A nanobody against the methanesulfonate monooxygenase reductase subunit MsmD

The target was MsmD, the putative ferredoxin reductase subunit of methanesulfonate monooxygenase from Methylosulfonomonas methylovora. The site combined a helix and adjoining residues near its C terminus with loops and strands from its N-terminal region.

Target sequence: MTSLARADDLAAAPLARENCAVSVETKSGVFGFDCAPGETLLYAGLRHGLTLPHECATGTCGTCRARVMTGEVDVAWEEAPGAARFKRDKGDVLLCQTRAVGDCVLRVPAEVAAKPARHQIPAYRTGLMENIRRLTGDVISFEVALSAPMDFDAGQFVVVEAPGLEGARAYSMVNFTRSADRIELVVKRKPSGGFGDWLFGATAEGAKVKVFGPLGRATFHADEHKNLLMIAGGSGIAGMMSILASAAEADHFRTRKGYLFFGVRTLADGFYLQEFAQRVVEAQGNLEVTLALSHEDPAGADHPDHPGVKLASGMVHEVAGRAMAGRYDDLIAYVAGPPPMVDGALRTLITQGGLSPSAIRYDKFG

Starting nanobody (VHH) sequence: QVQLQESGGGLVQAGGSLRLSCTTSGFEFSLLAFSWFRQAPGEEREFVGAISYSGGSTDYRDSVKGRFTISRDNAKNTFYLQMNSLKTEDTAVYYCAASYFDYQWLPQEYEYWGQGTQVTVSS

Backbone model:
Amino acid sequence: MTSLARADDLAAAPLARENCAVSVETKSGVFGFDCAPGETLLYAGLRHGLTLPHECATGTCGTCRARVMTGEVDVAWEEAPGAARFKRDKGDVLLCQTRAVGDCVLRVPAEVAAKPARHQIPAYRTGLMENIRRLTGDVISFEVALSAPMDFDAGQFVVVEAPGLEGARAYSMVNFTRSADRIELVVKRKPSGGFGDWLFGATAEGAKVKVFGPLGRATFHADEHKNLLMIAGGSGIAGMMSILASAAEADHFRTRKGYLFFGVRTLADGFYLQEFAQRVVEAQGNLEVTLALSHEDPAGADHPDHPGVKLASGMVHEVAGRAMAGRYDDLIAYVAGPPPMVDGALRTLITQGGLSPSAIRYDKFG
Amino acid sequence: QVQLQESGGGLVQAGGSLRLSCTTSGFEFSLLAFSWFRQAPGEEREFVGAISYSGGSTDYRDSVKGRFTISRDNAKNTFYLQMNSLKTEDTAVYYCAASYFDYQWLPQEYEYWGQGTQVTVSS
């Protein structure tokens, strides 16, 4: 009787060993692309120029939802927050957490275009971690020197994968420049957050990372000639810094108004305040910046150390709703931050502010 | 396969009432969140109100709060919009929308839509 030596080899799920052909059925037609071994379906489609729906691109938000119609896939993160109410037996998946096992057909319940004009097509790059700086007790900024230049629109983000850490994390660019050979990112440390812990450790400076991007559809374009509303919480402020830099380059606030609301817990948790104050001065009265304090009542309406930065008590979406009453004319809103903050802002803008859907652009980060 | 069908639209005088219904077929009704949207000629679809999959949360556009009531009946697979104290500005095509996620305020967040039912409020 021959004994079988490798019974435990049957526990691993198979992955594709060669490129798989993927077909996606969308509200605007059927598109095809190749998915590399181990590559997520979302990133494969995006790098082929398809405007697949996504916000976080990392499993948190649920926007990249699809249904597998035929073929076998492998889901990398079964317990992803964005999949919490999926009908698994009906083939519901998150594209950002799913890899092809073989050729497959998916349904994506969204409008999708192929390589539309002005669309920045994402690519894989490597980068070197440089200039790591602590901005507050739990906020750190850093630069990534890219292996190849990247064009991006203000408000876009990248996903970053650090050595020895599972999974990619999404971070909005803080800077703005054409053909960027480096990007600036900011991270707020979370309890037991692997990437934040790695950044606070001694080994991150000079480390090689993997980068995929640019990503995101919540972009600023000065030639749209709109007033701007920016509502941010946590590291979602990063994209607003990029938008302000792009707007300054275009001299946008000479003829248009801007309103920025930055939600933090307390006055001590604010960062980039000197940069905001400088942007307010440069805008000559056409940019207003408010720091919304959810856990502190400010002594006065103005920041004591940063002239031009206003203070208000409350959750950022409530502060913005009160301040913006009657002021929504000819405006695009940009909202970025944790899902509860973004949902609160969207509700306020739509139910109270009456903004049309086309006037709202947002990213939810988990 | 999810199918949504609106009914109950029509012509009504200002100050009157209408009840819209949205029936579903092809899946488990209790797992969906629902919203009503409306669209006047030449305008974008606008949020009217929504109800969570559990029925424990509702939300409304401010201009209809107190006049419109949203409800669901899981036994009949039906989602309702009770419209009271109707105004001429409520004239629109009303759409039922459904999502596997909790409700959202933007039309692009919804996969499933009905064909719409016309509501006309005369002065």

All structures and binding outcomes described here were computed, and none was measured. Residues are numbered sequentially along each chain, without an antibody numbering scheme. Each mutant was compared with the baseline, the best design up to that point, which at first was the starting nanobody.

The predicted effect of Glu28→Asp, in the binder's CDR1, was neutral. Glu28 had only grazed target Lys87, and the shorter aspartate found no lasting partner. The pose shifted, giving binder Leu31 new contacts with target Lys87 and Lys90 while binder Glu44 and Tyr53 lost some of theirs. These changes may have offset one another, and Glu28 was retained.

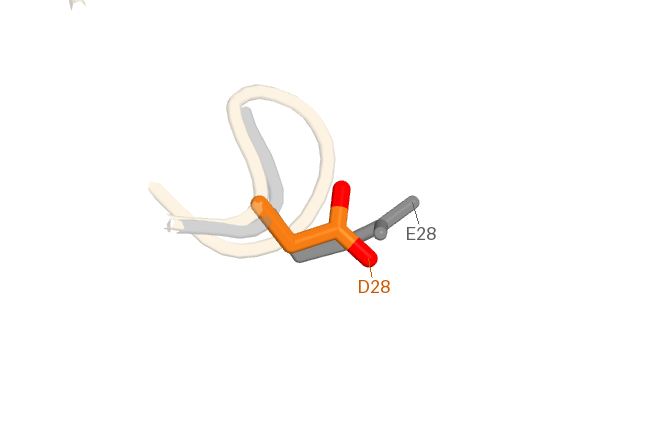
Glu28→Asp with the old binder laid onto the new pose, the old side chain gray and the new one orange; target residues, blue in close-ups, are too distant to appear. Each close-up shows one of several predicted models, with close polar atoms joined by dashes; only those that persist from model to model count as bonds in the text.

Once Tyr112→Asp was introduced into CDR3, the nanobody was predicted to bind neither more tightly nor more weakly. Neither side chain held a steady contact with the target in this comparison. Elsewhere, binder Glu28, Leu31 and Glu44 gained contacts, while binder Phe101 drew away from target Arg65 and Phe86. The substitution was not kept.

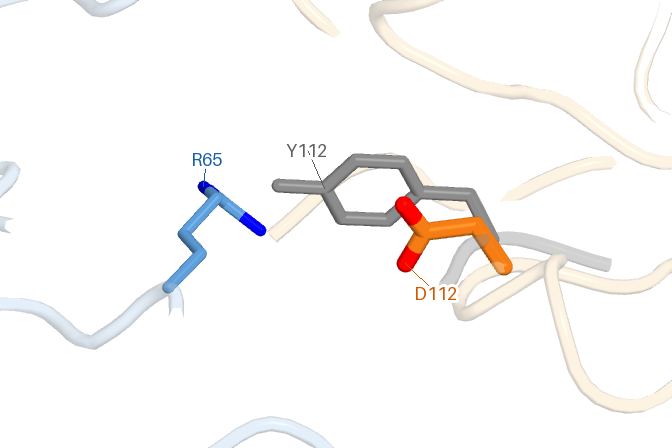
Tyr112→Asp, shown with target Arg65.

Leu31→Met, when placed in CDR1 of the baseline, left modelled binding where it was. Leucine had rested against target Lys87, and methionine did the same. One nonpolar chain had replaced another without changing the nature of the contact, and the baseline stood.

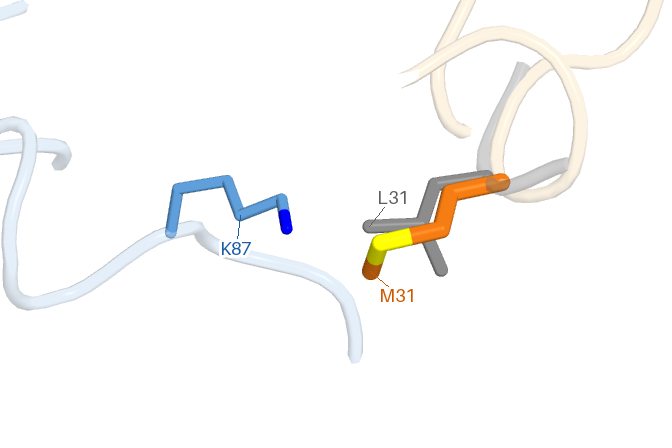
Leu31→Met, shown with target Lys87.

The effect of Leu31→Glu on predicted binding was positive. Where leucine had simply lain against target Lys87, glutamate formed a salt bridge with it, and its backbone made a hydrogen bond to target Arg85. Nearby, binder Glu28 gained a salt bridge to target Lys90. Since methionine had brought no benefit, the likely cause was the match between a negative side chain and this basic stretch of the target. The mutant became the baseline.

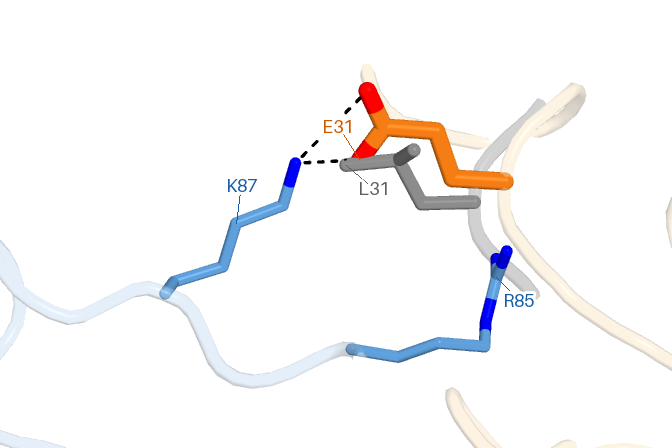
Leu31→Glu, shown with target Arg85 and Lys87.

With Phe27→Gln in CDR1, the nanobody became a weaker binder in the prediction. The phenylalanine had only brushed target Lys90, and glutamine made no stable contact. However, the salt bridge between binder Glu31 and target Lys87 disappeared, and new bridges from binder Asp102 and Glu109 to target Arg85 and Arg65, respectively, apparently did not compensate. The ring may have helped hold CDR1 in shape, as aromatic residues at this position often do. Phe27 was retained.

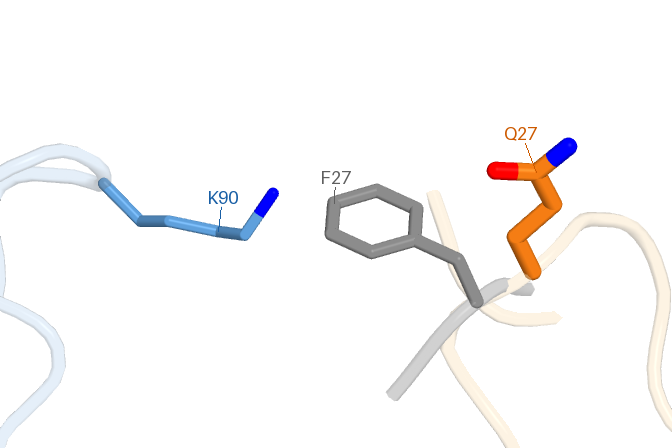
Phe27→Gln, shown with target Lys90.

Phe101→Thr, placed in CDR3, shifted computed binding favorably. The phenyl ring had lain against target Arg65 and Phe86, whereas threonine made only glancing contact with target Arg85. The contacts therefore did not explain the gain, although a bulky ring might have been awkward to accommodate there. Thr101 was carried forward alongside Glu31.

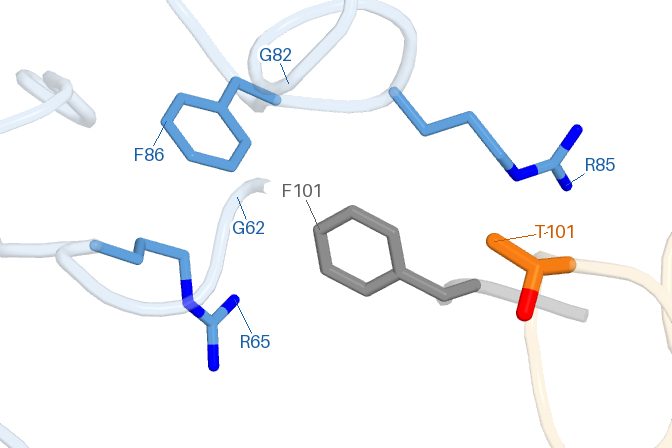
Phe101→Thr, shown with target Gly62, Arg65, Gly82, Arg85 and Phe86.

The effect of Glu109→Phe, also in CDR3, was predicted to be neutral. The glutamate had made a hydrogen bond to target Tyr362 but sat near the like charge of target Glu55. Phenylalanine removed both interactions and leaned against Tyr362 instead. Gains and losses may have balanced, and the baseline was unchanged.

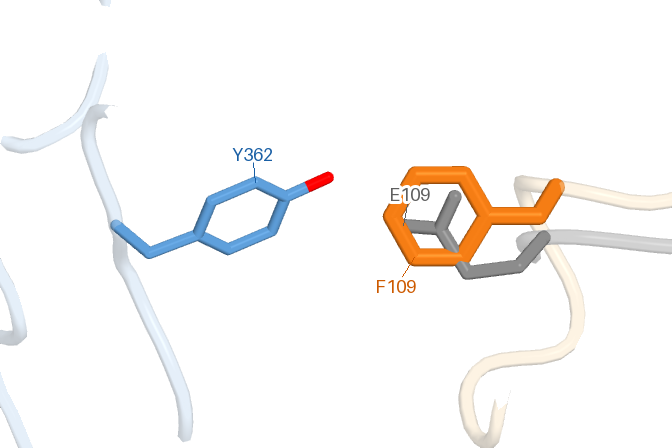
Glu109→Phe, shown with target Tyr362.

Once Glu109→Val was introduced, the nanobody was predicted to bind more tightly. Valine gave up the hydrogen bond and only skimmed target Glu55 and Tyr362. Relief of charge repulsion probably helped, but could not be the whole explanation, because phenylalanine had also removed the charge. The position seemed to suit a side chain that was both uncharged and compact. Val109 joined the baseline.

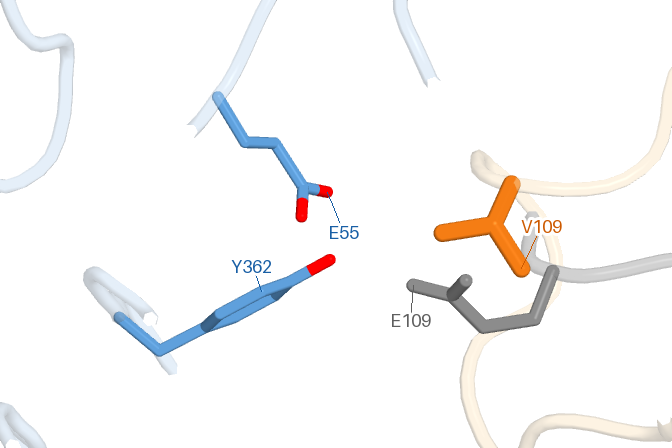
Glu109→Val, shown with target Glu55 and Tyr362.

Leu32→Phe, when placed in CDR1, left predicted binding about where it was. Leucine had made marginal contact with target Arg85, and phenylalanine had no steady partner. Binder Tyr100 exchanged its contact with target Lys87 for new ones with Arg85, while binder Glu44 and Gln104 lost hydrogen bonds to target Ser356 and Lys364, respectively. The substitution was set aside.

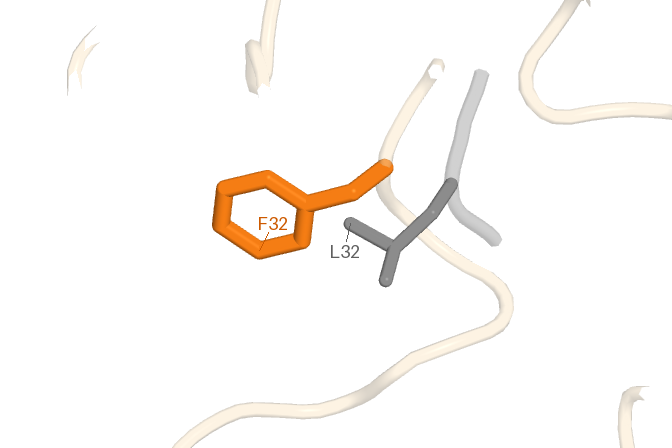
Leu32→Phe, with no target residue near enough to be drawn.

The computed effect of Leu32→His on binding was neutral. Although more polar than leucine, histidine likewise only grazed target Arg85. Binder Tyr100 rearranged its contacts as it had with phenylalanine, and binder Leu106 traded target Leu346 for Ile360. The baseline again stood.

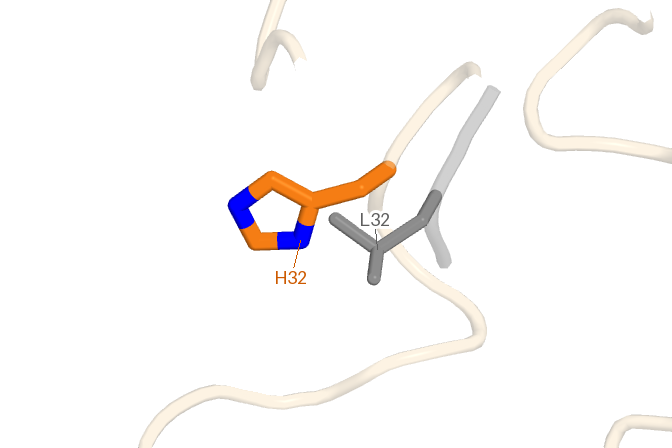
Leu32→His, with no target residue within drawing distance.

With Leu32→Tyr, the nanobody became a slightly tighter binder in the prediction. In place of leucine's faint contact with target Arg85, tyrosine made a hydrogen bond to target Arg65. Binder Tyr100 settled against target Arg85 and Phe86, but much of that change had also accompanied phenylalanine and histidine. The small advantage therefore plausibly came from the hydroxyl group, held far enough out to reach the arginine. Tyr32 was carried forward.

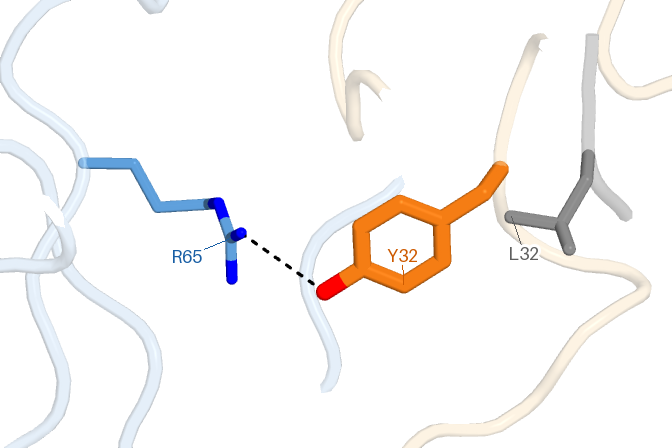
Leu32→Tyr, shown with target Arg65.

Trp105→Asp, placed in CDR3 of this baseline, shifted predicted binding very unfavorably. The indole had covered Asp343, Arg347 and Ile350 on the target helix. The mutant could not be positioned reliably on the target, so its contacts were uncertain. Losing a broad nonpolar surface was a likely cause, perhaps compounded by bringing a negative charge toward target Asp343. Trp105 was retained.

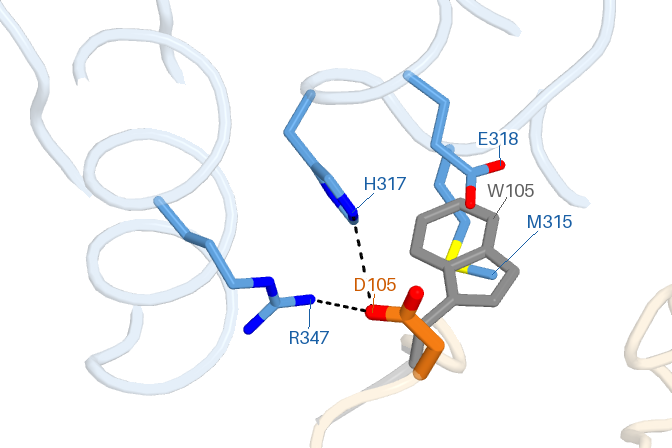
Trp105→Asp with the old binder laid onto the new pose, shown with target Met315, His317, Glu318 and Arg347.

The effect of Pro107→Val, in CDR3, on modelled binding was strongly negative. Both side chains lay against target Pro357, so the direct contact did not account for the loss. Binder Glu44, in the framework, gained contact with target Ser356 but lost its packing against Pro357 and Ser358 and its hydrogen bond to the Ser358 backbone. Proline's rigid ring may have fixed a loop shape that seated the neighboring framework on the target. Pro107 was retained.

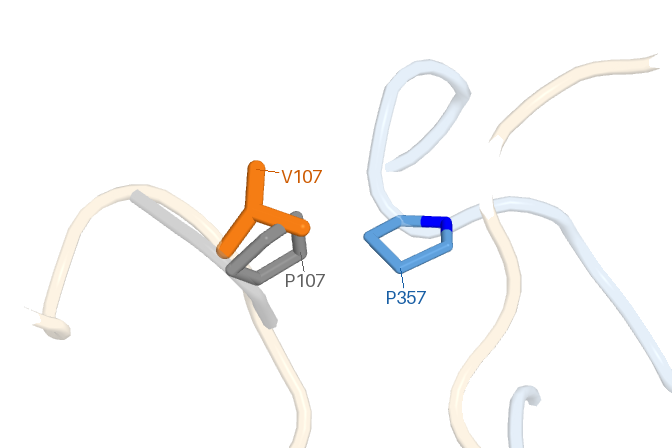
Pro107→Val, shown with target Pro357.

Once Thr101→Ile was introduced, the nanobody was expected to bind about as well as before. Threonine had lightly touched target Cys61, Gly62 and Arg85, while isoleucine sat more firmly against Gly62. Binder Leu106, Glu111 and Tyr112 lost contacts elsewhere. The similar showing of these two β-branched residues suggested that threonine's hydroxyl was not essential, and Thr101 stayed.

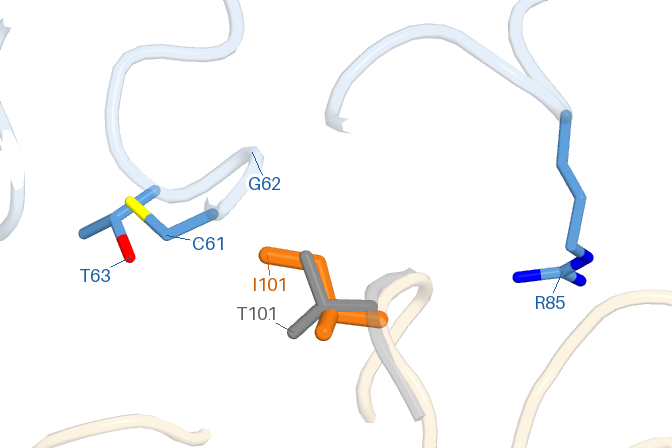
Thr101→Ile, shown with target Cys61, Gly62, Thr63 and Arg85.

The best design of the series carried Leu31→Glu + Leu32→Tyr + Phe101→Thr + Glu109→Val, and its predicted binding was far better than that of the starting nanobody.

Final sequence: QVQLQESGGGLVQAGGSLRLSCTTSGFEFSEYAFSWFRQAPGEEREFVGAISYSGGSTDYRDSVKGRFTISRDNAKNTFYLQMNSLKTEDTAVYYCAASYTDYQWLPQVYEYWGQGTQVTVSS

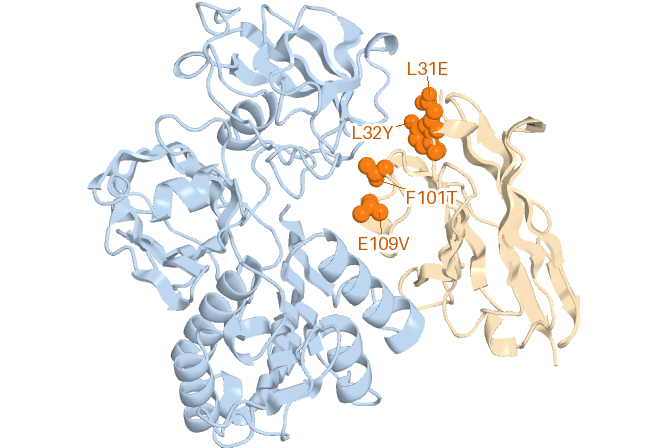
The whole final complex, with the target pale blue, the binder pale orange and the side chains that differ from the start as orange spheres.

The predictions favored a binder that met the target's C-terminal region with a largely nonpolar stretch of CDR3. Binder Trp105 supplied a large aromatic face for the helix, Leu106 nestled among target Leu346, Ile350, Pro357, Ile360 and Tyr362, and binder Pro107 lay against target Pro357. The framework added contacts from Glu44 to target Ser358, from Asp59 to target Arg347, and from Phe47 and Asp62 to target Thr351. Of these binder positions only 105 and 107 were varied, so the roles of the others rested on the modelled structure alone.

Toward the basic N-terminal part of the site, the predictions favored acidic and hydrogen-bonding side chains: glutamate at binder position 31 for target Lys87 and, by a small margin, tyrosine at 32 for target Arg65. The unvaried binder residues Tyr100 and Glu111 also engaged that arginine. Threonine or isoleucine suited position 101, and a compact, uncharged valine suited 109, near target Glu55. Phenylalanine did less well at both, despite its closer packing. The predictions also argued against exchanging binder Phe27 for glutamine and, most strongly, against giving up Trp105 for aspartate or Pro107 for valine.